The target was a BolA family transcriptional regulator from Gammaproteobacteria, with the sequence: MVTKEQIKAWIENGLTGALVEVAGDDGAHFFAKVSFSGFNGKSRIQQHQMVYNVLGEKVGQEIHALSLSTHIA

The starting binder was an antibody Fv: VH: EVQLVESGGGLVQPGRSLRLSCTASGFTFSDAAMSWVRQAPGKGLEWVAEIDLEAFSSHTEYAESVKGRFTISRDDSKSIVYLQMNSLRTEDTALYYCTRGPRYTLIKGGVIPEGPYVWGKGTTVTVSS VL: DIQMTQSPSSVSASVGDRVTITCRASQSIVDDLNWYQQKPGKAPKLLIYAADNLESGVPSRFSGSGSGTDFTLTISSLQPEDFASYFCQQDYILPYTFGGGTKVEME

Computed backbone of the complex, before any changes:
Amino acid sequence: MVTKEQIKAWIENGLTGALVEVAGDDGAHFFAKVSFSGFNGKSRIQQHQMVYNVLGEKVGQEIHALSLSTHIA
Amino acid sequence: EVQLVESGGGLVQPGRSLRLSCTASGFTFSDAAMSWVRQAPGKGLEWVAEIDLEAFSSHTEYAESVKGRFTISRDDSKSIVYLQMNSLRTEDTALYYCTRGPRYTLIKGGVIPEGPYVWGKGTTVTVSS
Amino acid sequence: DIQMTQSPSSVSASVGDRVTITCRASQSIVDDLNWYQQKPGKAPKLLIYAADNLESGVPSRFSGSGSGTDFTLTISSLQPEDFASYFCQQDYILPYTFGGGTKVEME
Repeated sequence: MVTKEQIKAWIENGLTGALVEVAGDDGAHFFAKVSFSGFNGKSRIQQHQMVYNVLGEKVGQEIHALSLSTHIA
Repeated sequence: EVQLVESGGGLVQPGRSLRLSCTASGFTFSDAAMSWVRQAPGKGLEWVAEIDLEAFSSHTEYAESVKGRFTISRDDSKSIVYLQMNSLRTEDTALYYCTRGPRYTLIKGGVIPEGPYVWGKGTTVTVSS
Repeated sequence: DIQMTQSPSSVSASVGDRVTITCRASQSIVDDLNWYQQKPGKAPKLLIYAADNLESGVPSRFSGSGSGTDFTLTISSLQPEDFASYFCQQDYILPYTFGGGTKVEME
């Protein structure tokens, strides 16, 4: 069962320097907030896609669904 | 059907306080950041405040024009967002809208935008001697 | 804060006219720009998001274009129900800011 701590670590490893908060206690549906200076110059949709790309195949396997918000740091 | 219904507006004197409420229905309230936007008579729209999900400690942001005077809060058990407005000034006179922005969900296959921007009908605040 | 400058402030037009409204951001917002229609006594209604994406249920006579700092809303053939005010809004970075609006009036 995936944990919010694992999701946090995966995002932080892929987006070096990002500030990541993850919530969720059912092992299936998670909420994340990602603040990252590397989002500068990226649209909101592109920012979300960057996080999706970091997680890759984990979305749909270890992570059933992840509700996400992004912020330029 | 997604609905936002604001209440609590009225006529108040400068320096007084007023609390606005916005009751939400038709979506999972705990999954959404909520905002207040105001429109002064004959003027454009001004974002006032935003409150994040309770899961993220309900972090708040404020416009400089209201910082220190207004407090946004939420009660997810009632699906209500509040705006406590203290030390009201005549320039706070406006129609106050409650809003919900879009949210994005990562699922197998991609990024899914969920829900459009949603606005209530607003509640009028008049600050006058 | 990102300043949104909208022009013109008003336009007089007739049914069937092509109407163009512009919005300029004080710095790049990539394509994070929304257009709203507002009729008197009503809440704003989203028309276009992310610069050029038509919201569901909005007639195809509305279109958006632009990126970076310069954006345009076009109504290709004005209809009677399109007499209203129009606002742009950036949602790139807080505080989200709005243009001053454009009132489209019957000539």

Every structure was predicted, and every binding outcome was inferred from those predictions rather than measured. Binder residues are marked HC (heavy chain) or LC (light chain) and numbered sequentially along each chain; unmarked residues belong to the target.

At the centre of the site, the CDR-H3 loop lay along a target strand, with backbone hydrogen bonds from HC Y104 to L68 and from HC L106 to L66. Their side chains reached the helix bearing R44, H48 and Y52, while HC R103 hydrogen-bonded to S67. On one flank, CDR-H1 and CDR-H2 gathered around F31, and HC D52 formed a salt bridge with K33. On the other, the light chain met G41 through R44.

## Mutant 1: HC Y104I and LC V30N

Together, HC Y104I and LC V30N pushed predicted binding downward. The isoleucine kept the backbone bond to L68 and the contact with H48, but no longer reached R44 or I45. The asparagine added hydrogen bonds to the backbone of G41 and K42, where valine had simply rested. These apparently did not make up for the lost packing, and the starting design was kept.

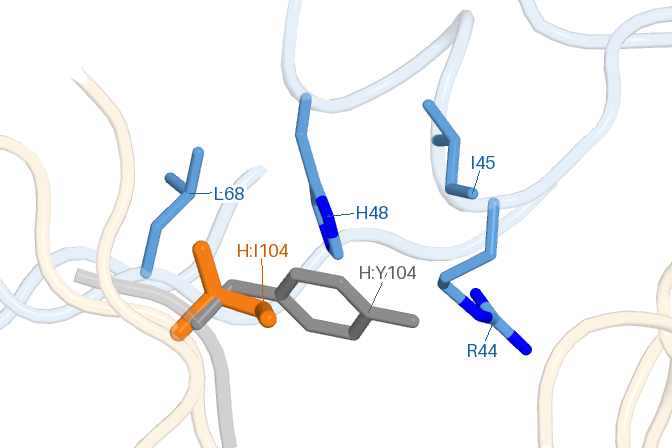
HC Y104I is shown with the old side chain in gray, the new one in orange, and target residues R44, I45, H48 and L68 in blue. The close-ups each come from a single predicted structure, whose polar contacts are dashed; some don't hold up in repeat predictions, and the text doesn't count them.

## Mutant 2: HC F56Y and HC R103S

In simulations of the complex, the mutant with HC F56Y and HC R103S was predicted to bind less favorably than the starting design. The tyrosine gained hydrogen bonds to the backbone of A32 and S67 but gave up E21 and V22. The short serine lost arginine's hold on S67. Either loss could have been responsible.

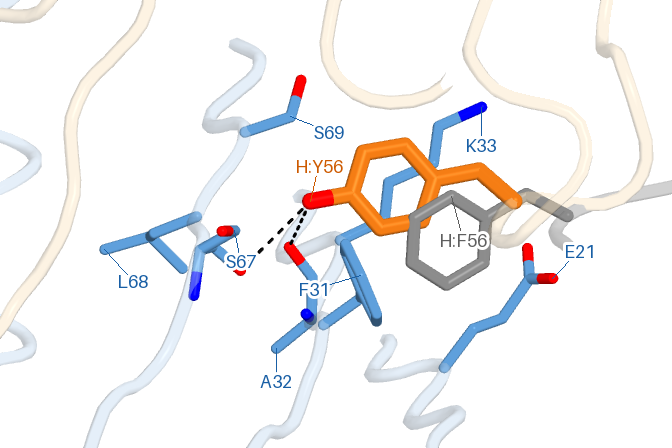
HC F56Y is shown among target residues including E21, F31, A32, K33 and S67.

## Mutant 3: HC L106F and LC Y92N

Against the starting design, HC L106F with LC Y92N was predicted to give a poorer binder. Phenylalanine preserved the backbone bond to L66 but traded packing against V51 and L66 for H48, perhaps because a flat ring fitted this nonpolar patch differently. The asparagine bonded to the K42 backbone, abandoning tyrosine's links to G41, R44 and I72.

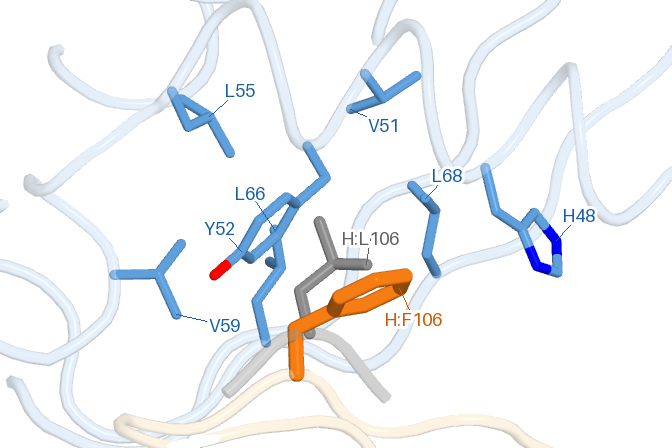
HC L106F is shown with nearby H48, V51, Y52, L66 and L68.

## Mutant 4: HC R103K

Basically, HC R103K left predicted binding where it was. Arginine had hydrogen-bonded to S67, whereas lysine only grazed it. That bond therefore seemed dispensable, at least when a long, positively charged side chain remained. The starting design was retained.

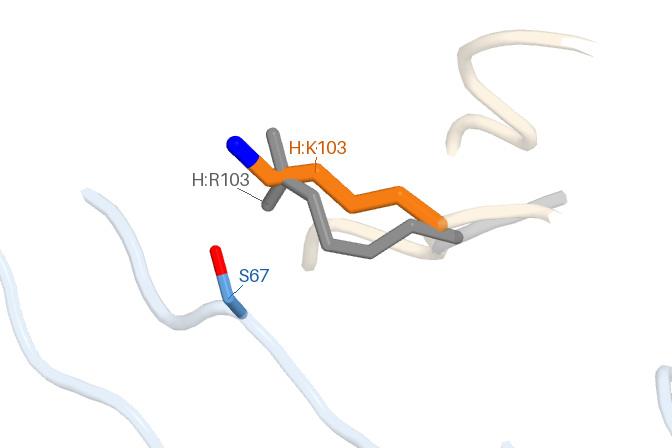
HC R103K is shown beside S67.

## Mutant 5: HC A55R and LC D31T

In the modelled complex, the mutant with HC A55R and LC D31T was predicted to bind more favorably than the starting design. Alanine had scarcely reached A23, but arginine lay against both A23 and F31, as its long chain and flat guanidinium group allow. LC position 31 remained at the fringe of S43 with either residue. Both replacements were carried forward.

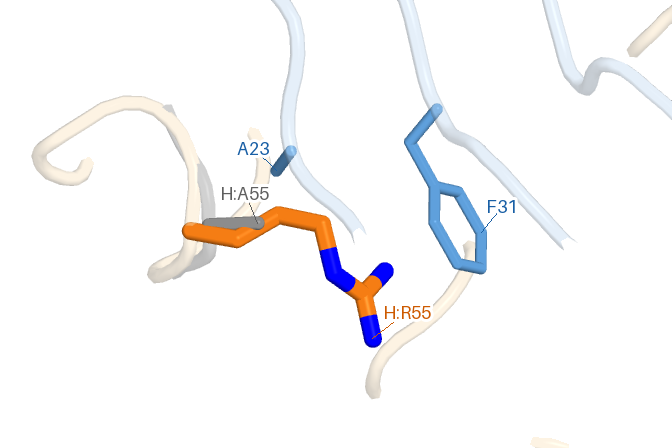
HC A55R is shown with A23 and F31.

## Mutant 6: HC A32F

Against the best design so far, HC A32F was predicted to make a better binder, and it was kept. Neither residue at this CDR-H1 position made lasting contact with the target. Elsewhere, HC L53 regained its starting contact with F31, and HC Y104 lost I45. The ring may have supported the neighbouring loops, but the contacts did not establish a cause.

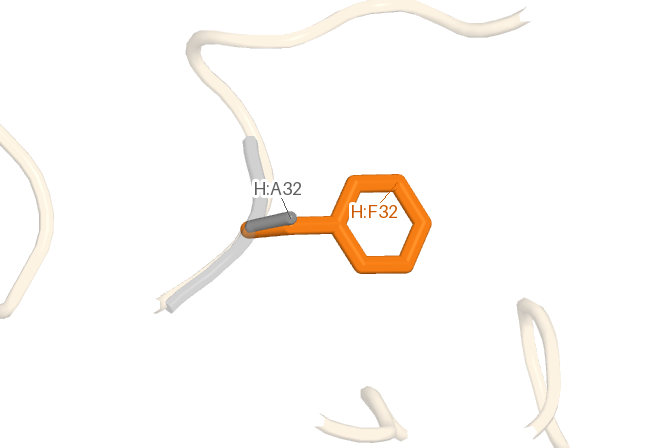
HC A32F is shown with no target residue close enough to draw.

## Mutant 7: LC D91E

LC D91E moved computed binding downward. Both acids bonded to R44 through their backbone, and the mutant even added contacts from LC I93 to I72 and from LC Y96 to R44. The contacts thus left the cost of the longer side chain unexplained.

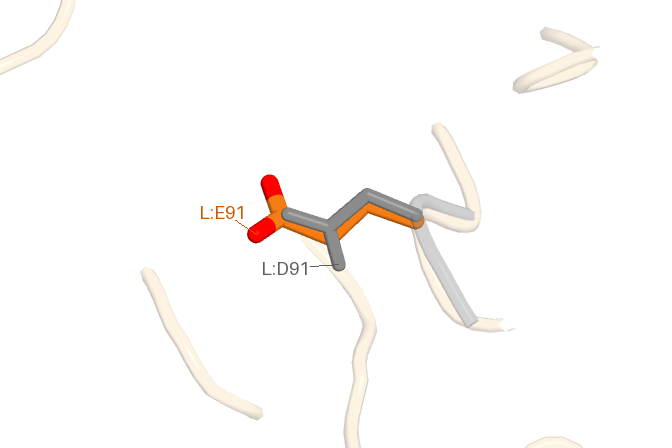
LC D91E is shown without target residues, none being near enough to draw.

## Mutant 8: HC R55A

In simulations, the HC R55A mutant was computed to bind less favorably than the best design so far. Returning to alanine removed the contact with F31 and left only a slight touch on A23. This single replacement supported the inference that the arginine had contributed to the gain in mutant 5.

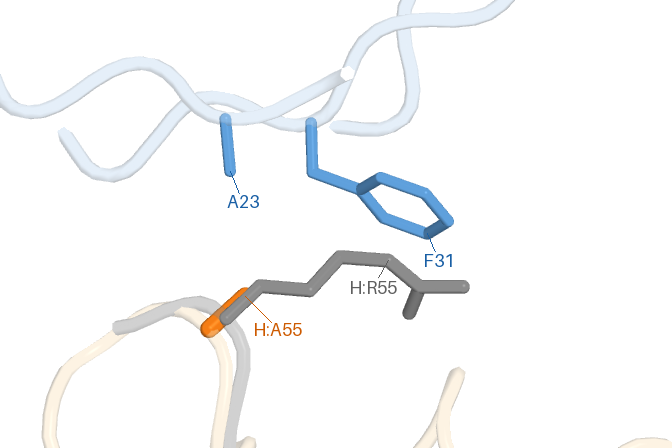
HC R55A is shown beside A23 and F31.

## Mutant 9: HC G110Y and LC Y92A

Compared with the best design so far, HC G110Y with LC Y92A was expected to yield a poorer binder. The glycine's backbone bond to Y52 gave way to a glancing contact. In the light chain, alanine kept the backbone bond to R44 but lost G41 and I72. Both changes removed interactions, so neither could be blamed alone.

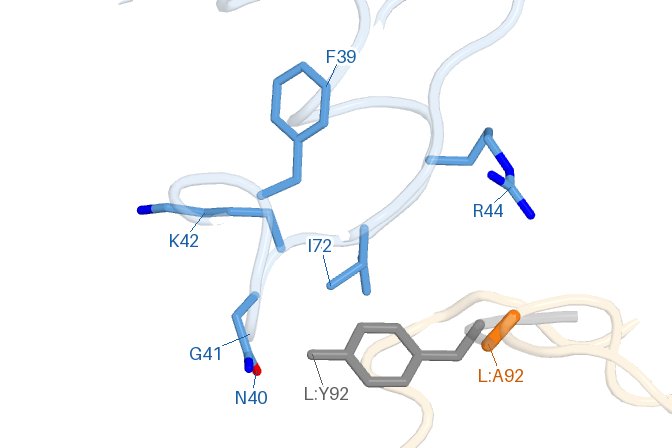
LC Y92A is shown with surrounding residues including G41, K42, R44 and I72.

## Mutant 10: HC R103Y

HC R103Y drove predicted binding sharply downward. Tyrosine leaned against S67 without arginine's hydrogen bond, and HC L53 lost contact with F31. Since lysine had surrendered the same bond without penalty, the missing positive charge or the bulk of the ring was the likelier cause.

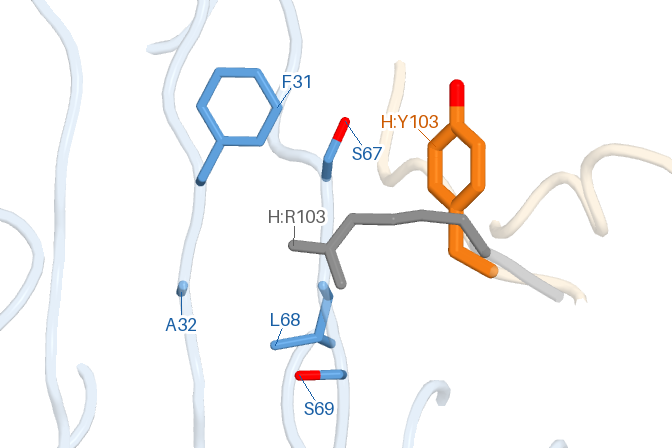
HC R103Y is shown with F31, A32, S67, L68 and S69.

## Mutant 11: HC R103Q and HC Y104W

When modelled with the target, the mutant with HC R103Q and HC Y104W was predicted to bind less favorably than the best design so far. Glutamine touched S67 but lacked arginine's hydrogen bond and charge. Tryptophan retained H48 and the backbone bond to L68 while adding I45. The result fitted a preference for a cation at HC position 103, although the larger ring may also have carried a cost.

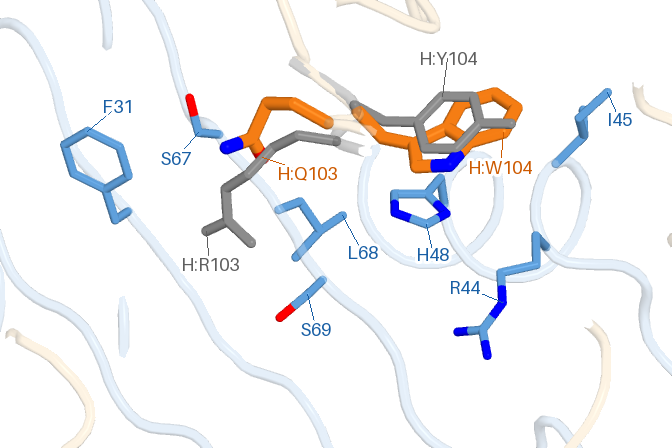
HC Y104W and HC R103Q are shown near R44, I45, H48, S67 and L68.

## Mutant 12: HC R55A and HC I107T

Against the best design so far, HC R55A with HC I107T was predicted to leave a weaker binder. Alanine again lost F31, and threonine gave up isoleucine's nonpolar contact with A65. The backbone bonds to Y52 moved from HC positions 109 and 110 to HC positions 107 and 108. Because HC R55A was unfavorable alone, the threonine's own effect remained uncertain.

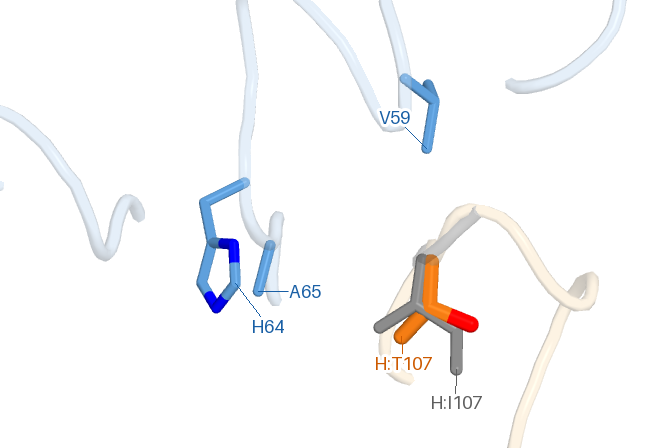
HC I107T is shown with V59, H64 and A65.

## Mutant 13: HC G109I and LC D32P

HC G109I and LC D32P together sent computed binding far downward. Isoleucine rested against Y52 in place of glycine's backbone bond. Proline, which has no polar side chain, lost aspartate's contact with S43 and its hydrogen bond to the R44 backbone. The binder shifted on the target, and the central backbone bond between HC Y104 and L68 disappeared. Either replacement could have altered a loop's shape by restricting its backbone.

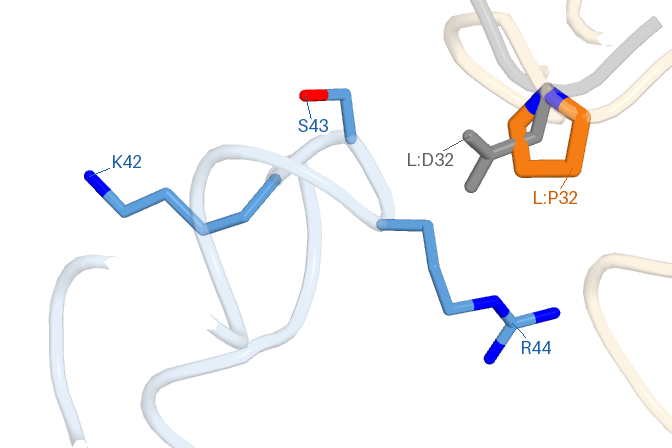
LC D32P is shown with K42, S43 and R44.

## Mutant 14: HC R55S and LC Y96F

In simulations, the mutant with HC R55S and LC Y96F was predicted to bind far less favorably than the best design so far. Serine, like alanine, lost F31 and hardly reached A23. LC position 96 only brushed R44, with or without its hydroxyl. Losing the arginine probably contributed, but the contacts did not explain the size of the drop.

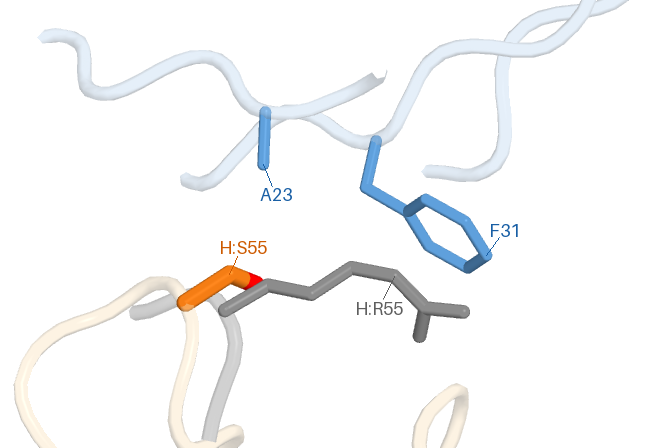
HC R55S is shown with A23 and F31.

## Mutant 15: HC D52Y and HC R55W

Relative to the best design so far, HC D52Y with HC R55W was predicted to produce a poorer binder. Tyrosine exchanged the salt bridge to K33 for packing against K33 and H71 and a hydrogen bond to H71. Tryptophan kept A23 but lost F31. In combination, these aromatic residues seemed poor substitutes for the charged ones.

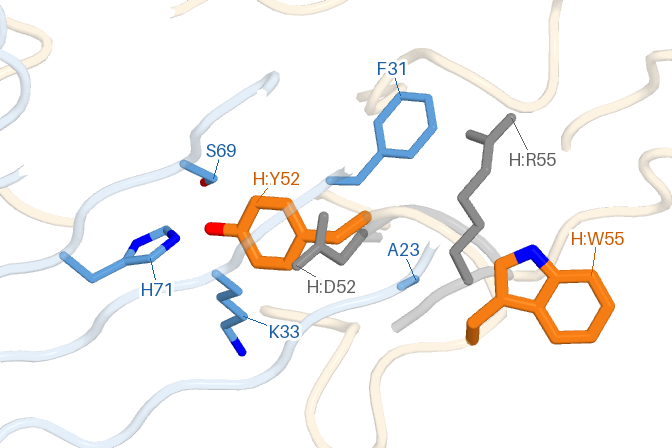
HC D52Y and HC R55W are shown with A23, F31, K33, S69 and H71.

## Mutant 16: HC R55A and HC T105V

On balance, HC R55A with HC T105V left predicted binding about the same. Alanine lost F31 as before, while valine swapped threonine's contact with S67 for faint ones along A65, L66 and S67. Since HC R55A alone had been unfavorable, valine may have compensated in a way the contacts did not reveal. Neither replacement was kept.

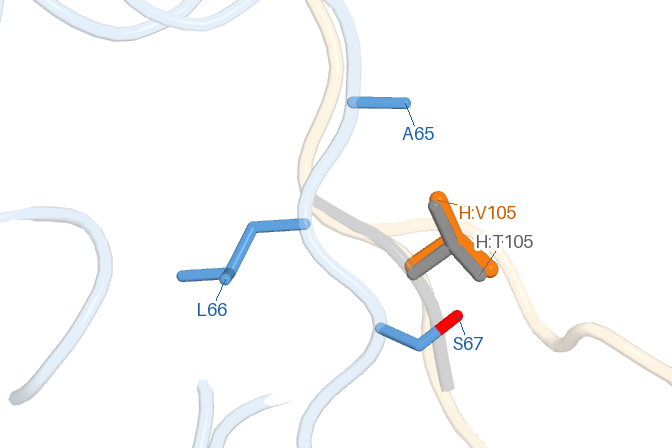
HC T105V is shown alongside A65, L66 and S67.

## Mutant 17: HC R103K and HC P116L

In the simulated complex, the mutant with HC R103K and HC P116L was computed to bind more favorably than the best design so far. Lysine lay against S67 without arginine's hydrogen bond, while HC T105 gained a bond to S67 and the HC I107 backbone gained one to Y52. HC position 116 had no persistent target contact before or after. Lysine alone had been neutral in an earlier background, so removing the proline may have helped CDR-H3 settle, but this was not tested separately. Both replacements were carried forward.

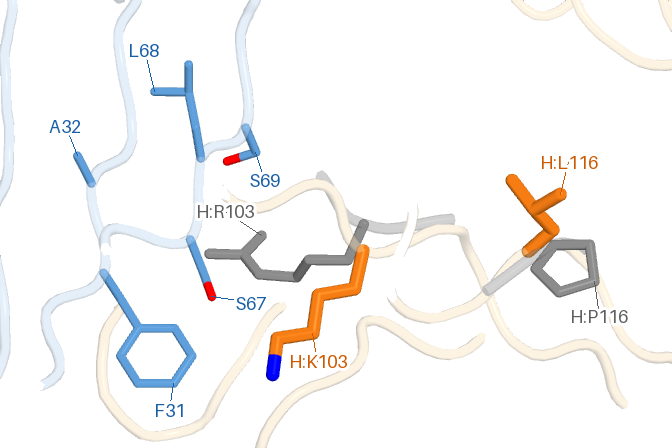
HC R103K and HC P116L are shown with F31, A32, S67, L68 and S69.

## Mutant 18: LC D91Y

Against the best design so far, LC D91Y was predicted to leave a poorer binder. Tyrosine kept the backbone bond to R44 and added packing there, while HC I107 lost its bond to Y52. Glutamate had also been unfavorable, which suggested that aspartate's compact shape mattered and that charge alone was insufficient.

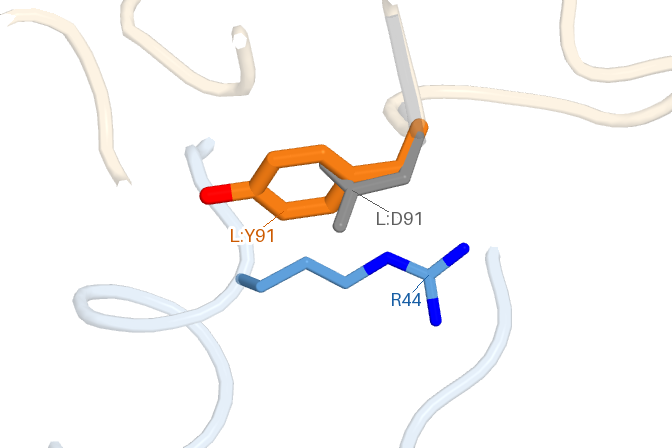
LC D91Y is shown beside R44.

## The resulting design and the target's preferences

The best design overall was mutant 17, which carried HC A32F, HC A55R, HC R103K, HC P116L and LC D31T. It was predicted to bind far better than the start, with a confidently modelled interface.

Its sequence was: VH: EVQLVESGGGLVQPGRSLRLSCTASGFTFSDFAMSWVRQAPGKGLEWVAEIDLERFSSHTEYAESVKGRFTISRDDSKSIVYLQMNSLRTEDTALYYCTRGPKYTLIKGGVIPEGLYVWGKGTTVTVSS VL: DIQMTQSPSSVSASVGDRVTITCRASQSIVTDLNWYQQKPGKAPKLLIYAADNLESGVPSRFSGSGSGTDFTLTISSLQPEDFASYFCQQDYILPYTFGGGTKVEME

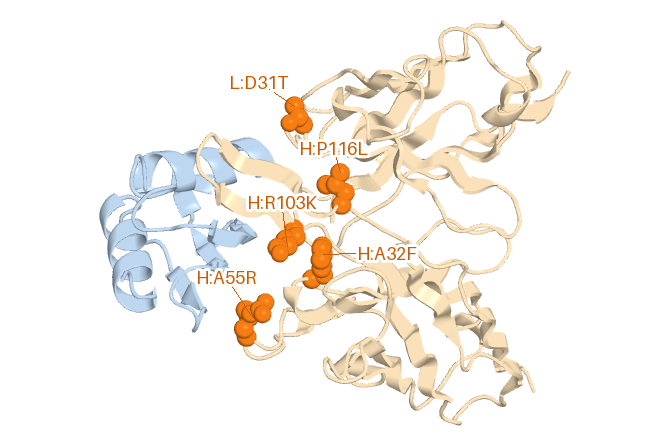
The whole final complex is shown with the target in pale blue, the binder in pale orange, and side chains that differ from the start as orange spheres.

The predictions favored a CDR-H3 whose backbone paired with L66 and L68, with tyrosine at HC 104 against H48 and leucine at HC 106 among Y52, L66 and L68. Glycines at HC 109 and 110 offered backbone bonds to Y52. On the flanks, HC D52 supplied an acid for K33, HC F56 a ring for the surface around F31, and LC D32 and LC Y92 hydrogen bonds to the stretch from G41 to R44. These residues were replaced only in pairs, so their individual importance remained an inference.

Single replacements gave firmer support for arginine at HC 55 against A23 and F31, a long cation at HC 103 beside S67, and aspartate at LC 91. Away from direct contact, the predictions favored phenylalanine at HC 32 and, alongside HC K103, leucine at HC 116. They generally disfavored small residues at HC 55, uncharged ones at HC 103, and removal of the ring at LC 92, and they strongly disfavored combining proline at LC 32 with isoleucine at HC 109.